Interface mutations in a minibinder against ferrous iron transport protein A

The target is ferrous iron transport protein A from a Saprospiraceae bacterium: MNLPKTLDSLQPGQSAYVSVLNENKFTCKLMNLGIMPKTKVTMVRKSPFGGAFYIKIDNIQMAMRESEANTIFIQDIV

The starting design is an 81-residue minibinder: MLTEREMMLRVARKVREIWRKLLGEGYDVELEEDEELIAIRVINKSTGEQFIMLNPYYIMKPAGVDLDSEEAIVRYSAEQL

The predicted pose of the binder on its target:
Amino acid sequence: MNLPKTLDSLQPGQSAYVSVLNENKFTCKLMNLGIMPKTKVTMVRKSPFGGAFYIKIDNIQMAMRESEANTIFIQDIV
Amino acid sequence: MLTEREMMLRVARKVREIWRKLLGEGYDVELEEDEELIAIRVINKSTGEQFIMLNPYYIMKPAGVDLDSEEAIVRYSAEQL
């Protein structure tokens, strides 16, 4: 049984493509913010004292917590 | 006595206020809120570049920010710019 990778598994500097989001109302709102299938995302950094994952999509940078990043599945890590 | 959601919104409104003051008229800083999302969106008006922080309460609490201290919230918020 293969476990899909999620956004929080990226290391700083790595990019990947969004494959799937869990089906729920929260992830629908993430799609409205630009986190949708086939979107290339880049991991920028993790806060050294906790709290945030920083990602970049085009000209938008986002900060989110680990459990939010866990809802975003990725593929084709570059 | 505040619910967790009321605390989330209190923190988000404070962050928006702080960032509006620090960034000034060249930026839009908006609170986006519905049942499933609380987020602060910062837009640089001249470049279109954006920064979005999802639910600052859930970022600050695990980072150890004292959410009862306005000074702690101000300091953390400023450091994220």

The site centers on target strand residues I60 to M64, where binder strand 3 pairs through backbone hydrogen bonds. Target helix residues K25, K29 and L33 face the binder's 34–37 segment, and binder helix 2 lies near target G51, A52 and R65. All structures and effects reported here are computed predictions, not measurements.

Trial 1 introduces P62E, which is predicted to make the binder far superior to the starting design. The proline only grazes target F49 and G51. The glutamate rests against target G51 and R65 and hydrogen-bonds to the E66 and S67 backbone and the S67 side chain. These bonds, which a proline ring cannot supply, probably explain the gain. This variant becomes the current lead.

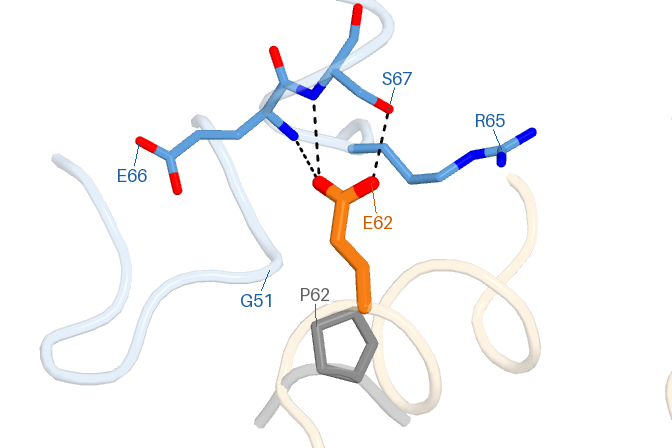
P62E, with the old side chain in gray, the new one in orange, and target G51, R65, E66 and S67 in blue. Throughout, dashed lines are the polar contacts of just the one model drawn; the description keeps to bonds found in a majority of the models.

In trial 2, L54V seems unfavorable to predicted binding. This strand 3 position keeps its backbone bond to target A63 but trades contact with target F26 for M64, and binder E62 loses its bond to target E66. The shorter valine may underfill the space between the target's helix and strand.

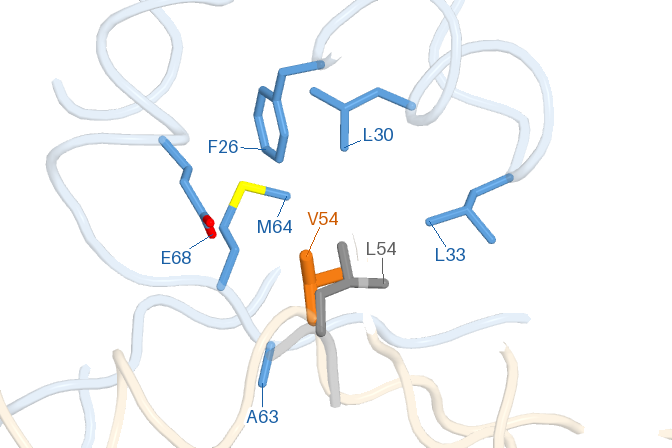
L54V with target F26, A63 and M64.

In trial 3, the predicted affinity conferred by M53L and I59D trails that of the current lead. In helix 2, the isoleucine covers target G51, A52, A63, M64 and R65, whereas aspartate hardly reaches A52 and R65. Binder position 53 also draws back from target A63. A charge probably suits this largely nonpolar patch poorly, although neither mutation is isolated.

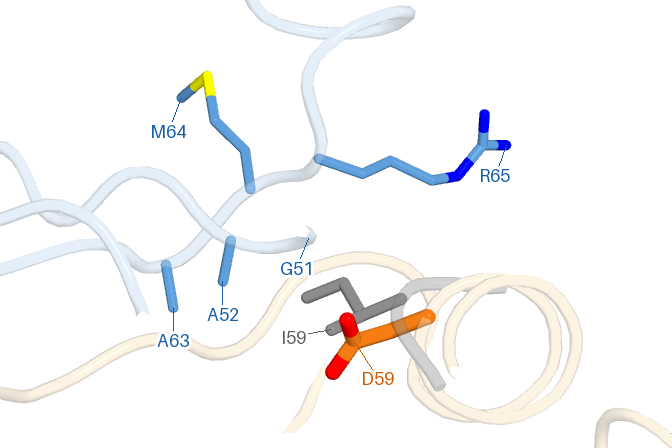
I59D with target G51, A52, A63, M64 and R65.

In trial 4, the D34P variant's computed affinity is on par with the current lead. The strand 1 aspartate forms a salt bridge with target K29, while proline makes no lasting contact. The bridge appears to contribute little, as is common for ion pairs exposed to water.

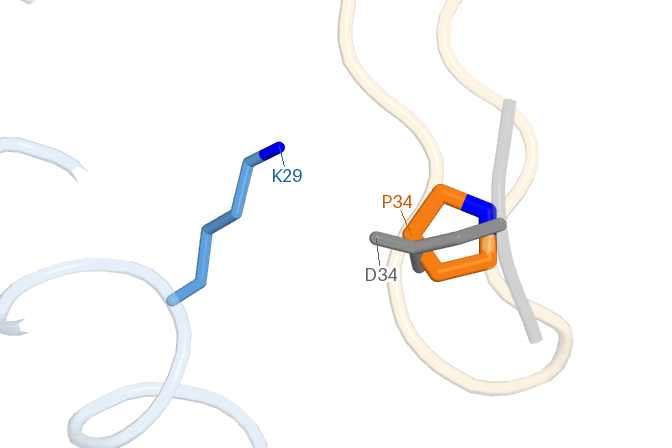
D34P with target K29.

Trial 5 considers L54I, and predicted affinity is neither raised nor lowered appreciably. Isoleucine keeps the backbone bond to target A63 and meets target L33 and M64 in place of F26. Since it branches like valine, the earlier loss more likely reflects size than branching. The lead retains leucine.

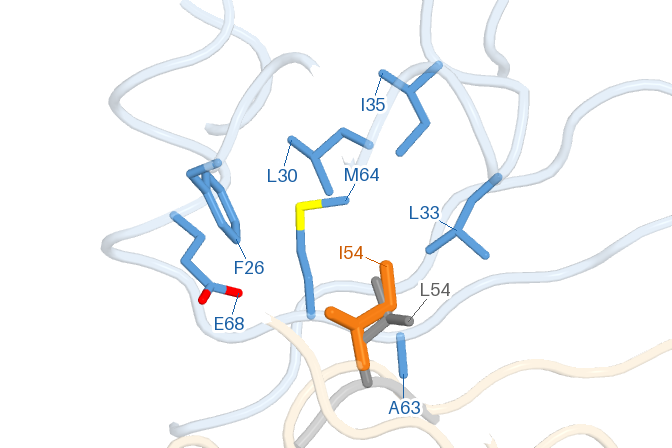
L54I with target F26, L33, A63 and M64.

In trial 6, L37E and F51W together make the binder inferior to the current lead in modelled binding. The strand 3 phenylalanine lies against target Y54, Q61 and A63, but tryptophan retains only Q61. Binder position 37 still touches target K29. The larger ring may fit poorly, though the loss of leucine could also matter.

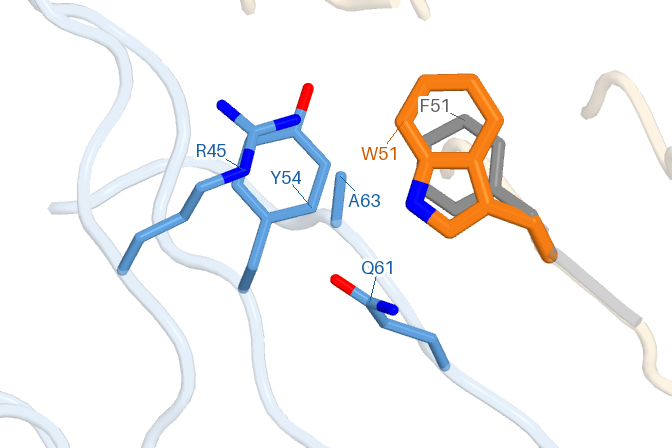
F51W with target Y54, Q61 and A63.

In trial 7, binder mutation A63L appears strongly unfavorable to predicted binding. The helix 2 alanine skims the target's F49–G51 loop, and leucine presses against F49 and G51. Meanwhile, binder I59 loses target G51 and binder E62 loses its bond to target E66. The added bulk plausibly disturbs how the helix sits.

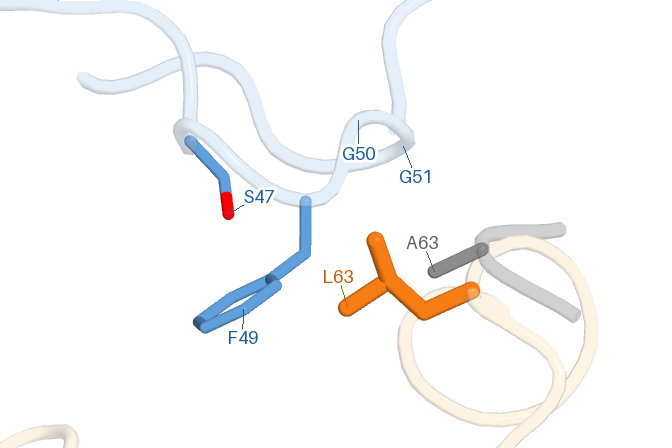
Binder A63L with target F49, G50 and G51.

In trial 8, the computed affinity conferred by E32I and I59M exceeds that of the current lead. Binder position 32, previously without stable contact, now brushes target L33. Methionine keeps target A52, A63, M64 and R65 while releasing G51, and binder E62 gains a salt bridge with target R65. The flexible methionine may settle better here, but the credit cannot be divided. Both mutations are carried forward.

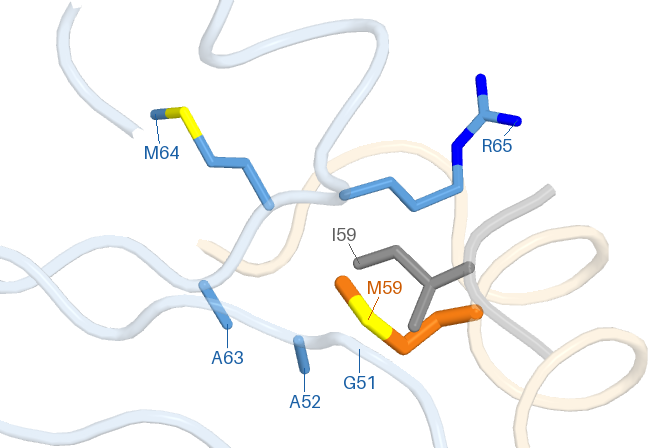
I59M with target G51, A52, A63, M64 and R65.

In trial 9, the E36F variant's modelled affinity is level with the current lead. Both side chains lie against target K25, suggesting that this loop position does not depend on a negative charge. The lead is unchanged.

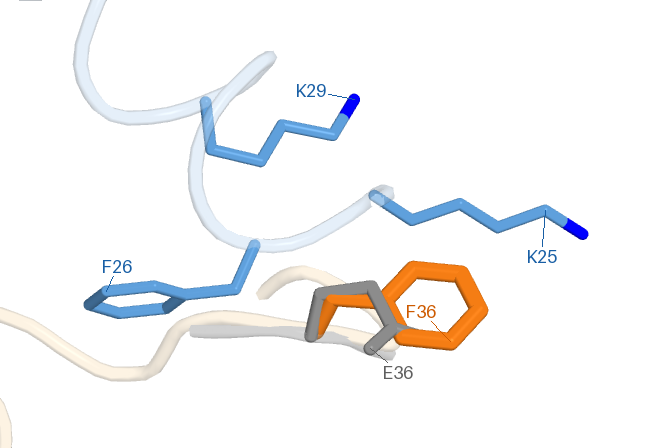
E36F with target K25, F26 and K29.

Trial 10 considers M59V, and predicted affinity is greatly lowered. Valine still meets target A52, M64 and R65 but no longer A63, and binder L54 and N55 lose their contacts with target E68. The short side chain probably cannot span the patch that methionine covers.

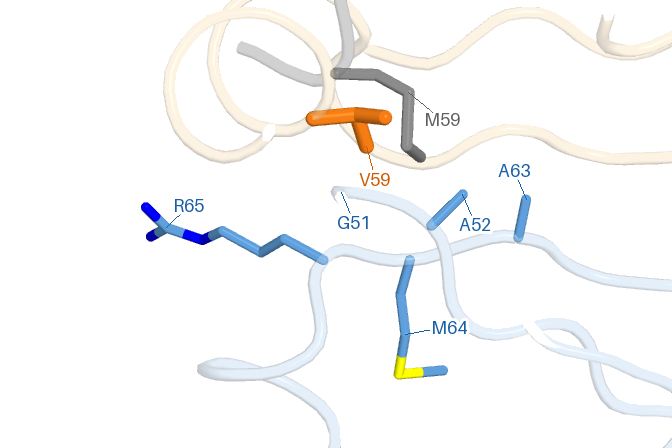
M59V with target A52, A63, M64 and R65.

In trial 11, binder mutations F51K and A63L are expected to make binding inferior to that of the current lead. Lysine gives up the ring's contacts with target Y54 and A63 and scarcely reaches Q61. Leucine only skirts target S47, G50 and G51. Because A63L alone harms the earlier lead, the loss cannot be assigned to the missing ring.

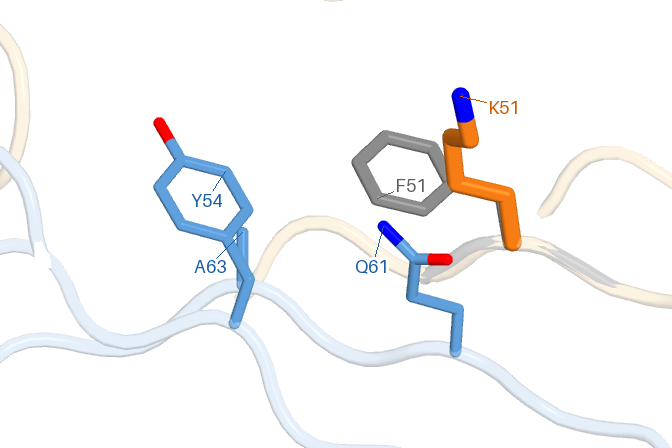
F51K with target Y54, Q61 and A63.

In trial 12, E36D and Y58Q seem inconsequential for predicted binding. Aspartate maintains the loop's contact with target K25, and glutamine replaces the helix 2 tyrosine against target R65. That contact apparently needs no aromatic ring. Neither mutation is retained.

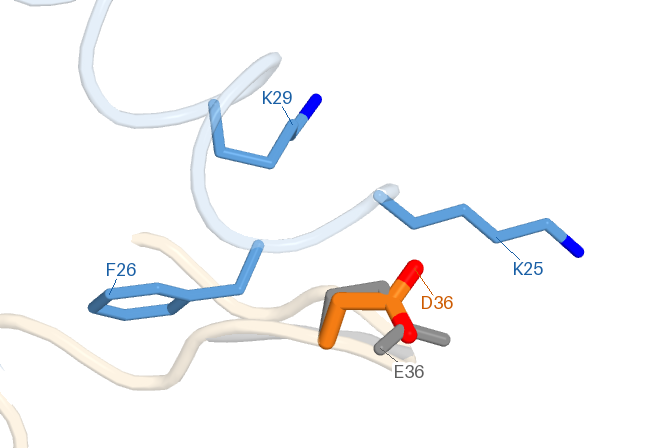
E36D with target K25, F26 and K29.

In trial 13, the modelled affinity conferred by L9A and M59V falls far behind that of the current lead. Binder position 9, in helix 1, has no persistent target contact in either form. Valine loses target A63 and R65. M59V alone produces a large drop and could account for this one, although an effect of L9A on the fold remains possible.

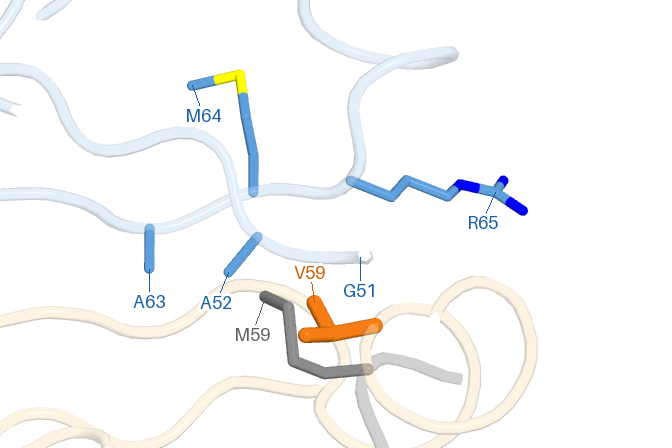
M59V with target A52, A63, M64 and R65.

In trial 14, the E36Q and L37G variant's computed affinity declines sharply relative to the current lead. Glutamine stays against target K25, but glycine nearly abolishes the contact of binder position 37 with target K29. Given the tolerance of position 36, L37G is the likelier cause. Glycine removes nonpolar surface and may also loosen strand 2.

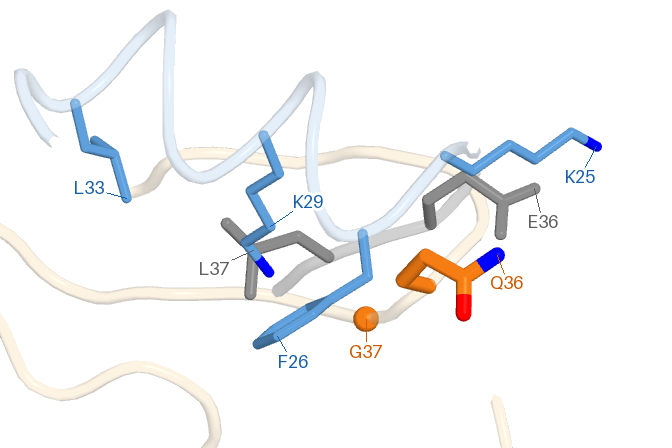
E36Q and L37G with target K25, F26, K29 and L33.

Trial 15 considers D34E with Q50D, and predicted affinity is much reduced. Binder position 34 loses its salt bridge to target K29. Position 50 keeps target I60 and Q61, but both it and binder G48 lose their hydrogen bonds to target N59. Since D34P removes the same bridge without apparent cost, fraying of the strand pairing is the more plausible explanation.

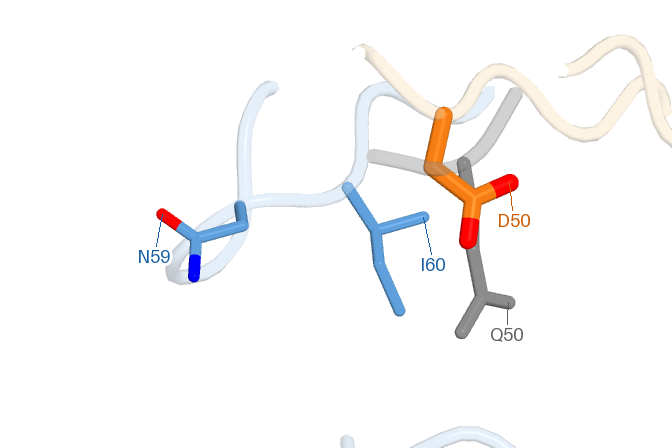
Q50D with target N59 and I60.

In trial 16, I52Y and Y58Q are predicted to leave the binder inferior to the current lead. The strand 3 isoleucine nestles among target L33, I60 and M62, whereas tyrosine keeps the backbone bonds but loses M62. Y58Q preserves contact with target R65 and is tolerated in trial 12, which points to a poor fit of the bulky ring at 52.

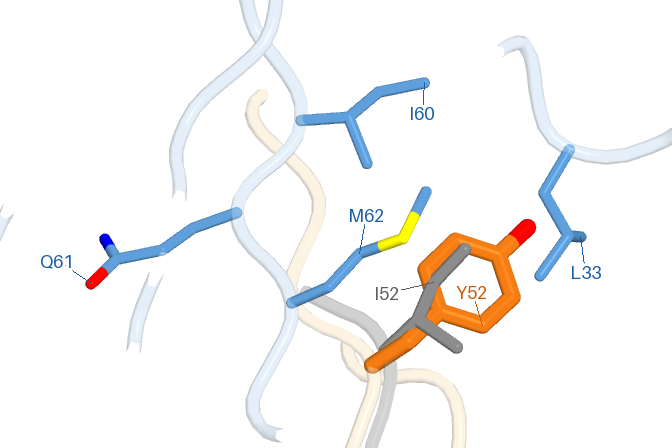
I52Y with target L33, I60, Q61 and M62.

In trial 17, E36Q and I52T appear highly unfavorable to modelled binding. Glutamine again touches target K25. Threonine preserves the backbone bonds to target Q61 and A63 but loses L33, I60 and M62. A smaller, polar side chain probably leaves this hydrophobic cluster uncovered.

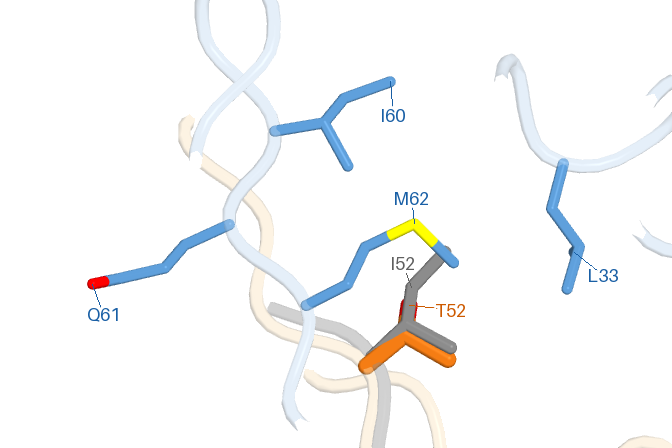
I52T with target L33, I60, Q61 and M62.

In trial 18, the predicted affinity conferred by binder mutation L54Y trails that of the current lead by a wide margin. Tyrosine keeps target A63 and M64, adds L30, L33 and M62, and gives up E68, while binder M59 loses target R65. The wider contact does not itself explain the drop, but the ring may be too large or its hydroxyl poorly accommodated.

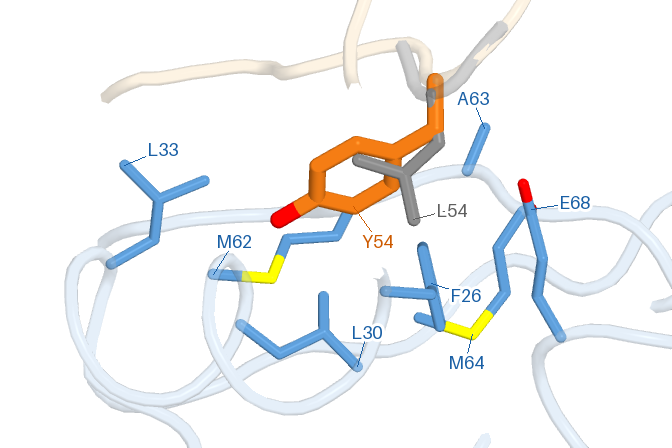
Binder L54Y with target L30, L33, M62, M64 and E68.

In trial 19, the E49L and I52H variant's computed affinity declines steeply relative to the current lead. The strand 3 leucine makes closer contact with target N59 than glutamate does. Histidine retains the backbone bonds and target L33 and M62 but loses I60. A polar ring in this cluster is the likely liability, although the mutations are not tested separately.

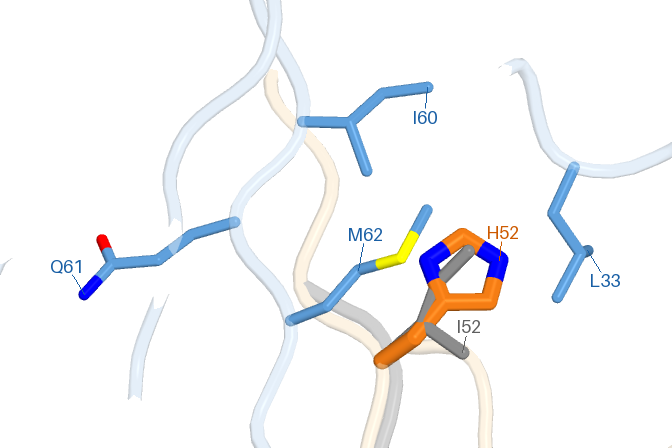
I52H with target L33, I60, Q61 and M62.

The best design overall comes from trial 8, carries E32I, I59M and P62E, and is predicted to bind far better than the start, with a confidently modelled interface: MLTEREMMLRVARKVREIWRKLLGEGYDVELIEDEELIAIRVINKSTGEQFIMLNPYYMMKEAGVDLDSEEAIVRYSAEQL

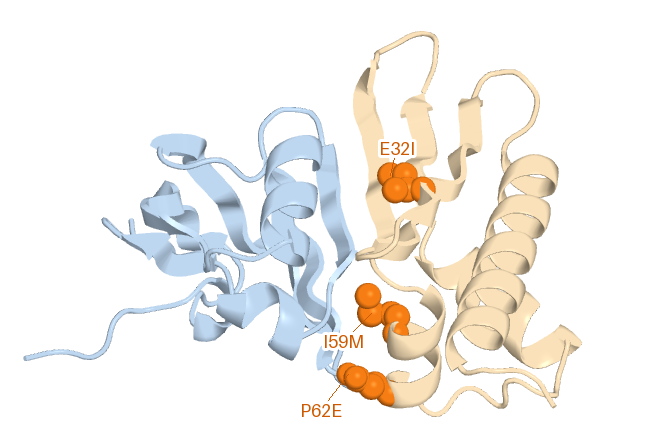
The final complex, with the target in pale blue, the binder in pale orange, and the E32I, I59M and P62E side chains as orange spheres.

The predictions favor a binder whose strand 3 stays paired with target N59, Q61 and A63 and presents medium-sized aliphatic side chains. Isoleucine at 52 suits target L33, I60 and M62, and leucine or isoleucine suits position 54. In helix 2, they favor glutamate at 62 near target R65, methionine at 59 across target A52 and A63 to R65, and a small residue at 63. Binder L37, Q50 and F51 appear worth keeping, though that evidence comes from paired mutations, while positions 34, 36 and 58 tolerate some change. The predictions disfavor polar or aromatic residues at 52, valine or tyrosine at 54, short or acidic residues at 59, and added bulk at 63.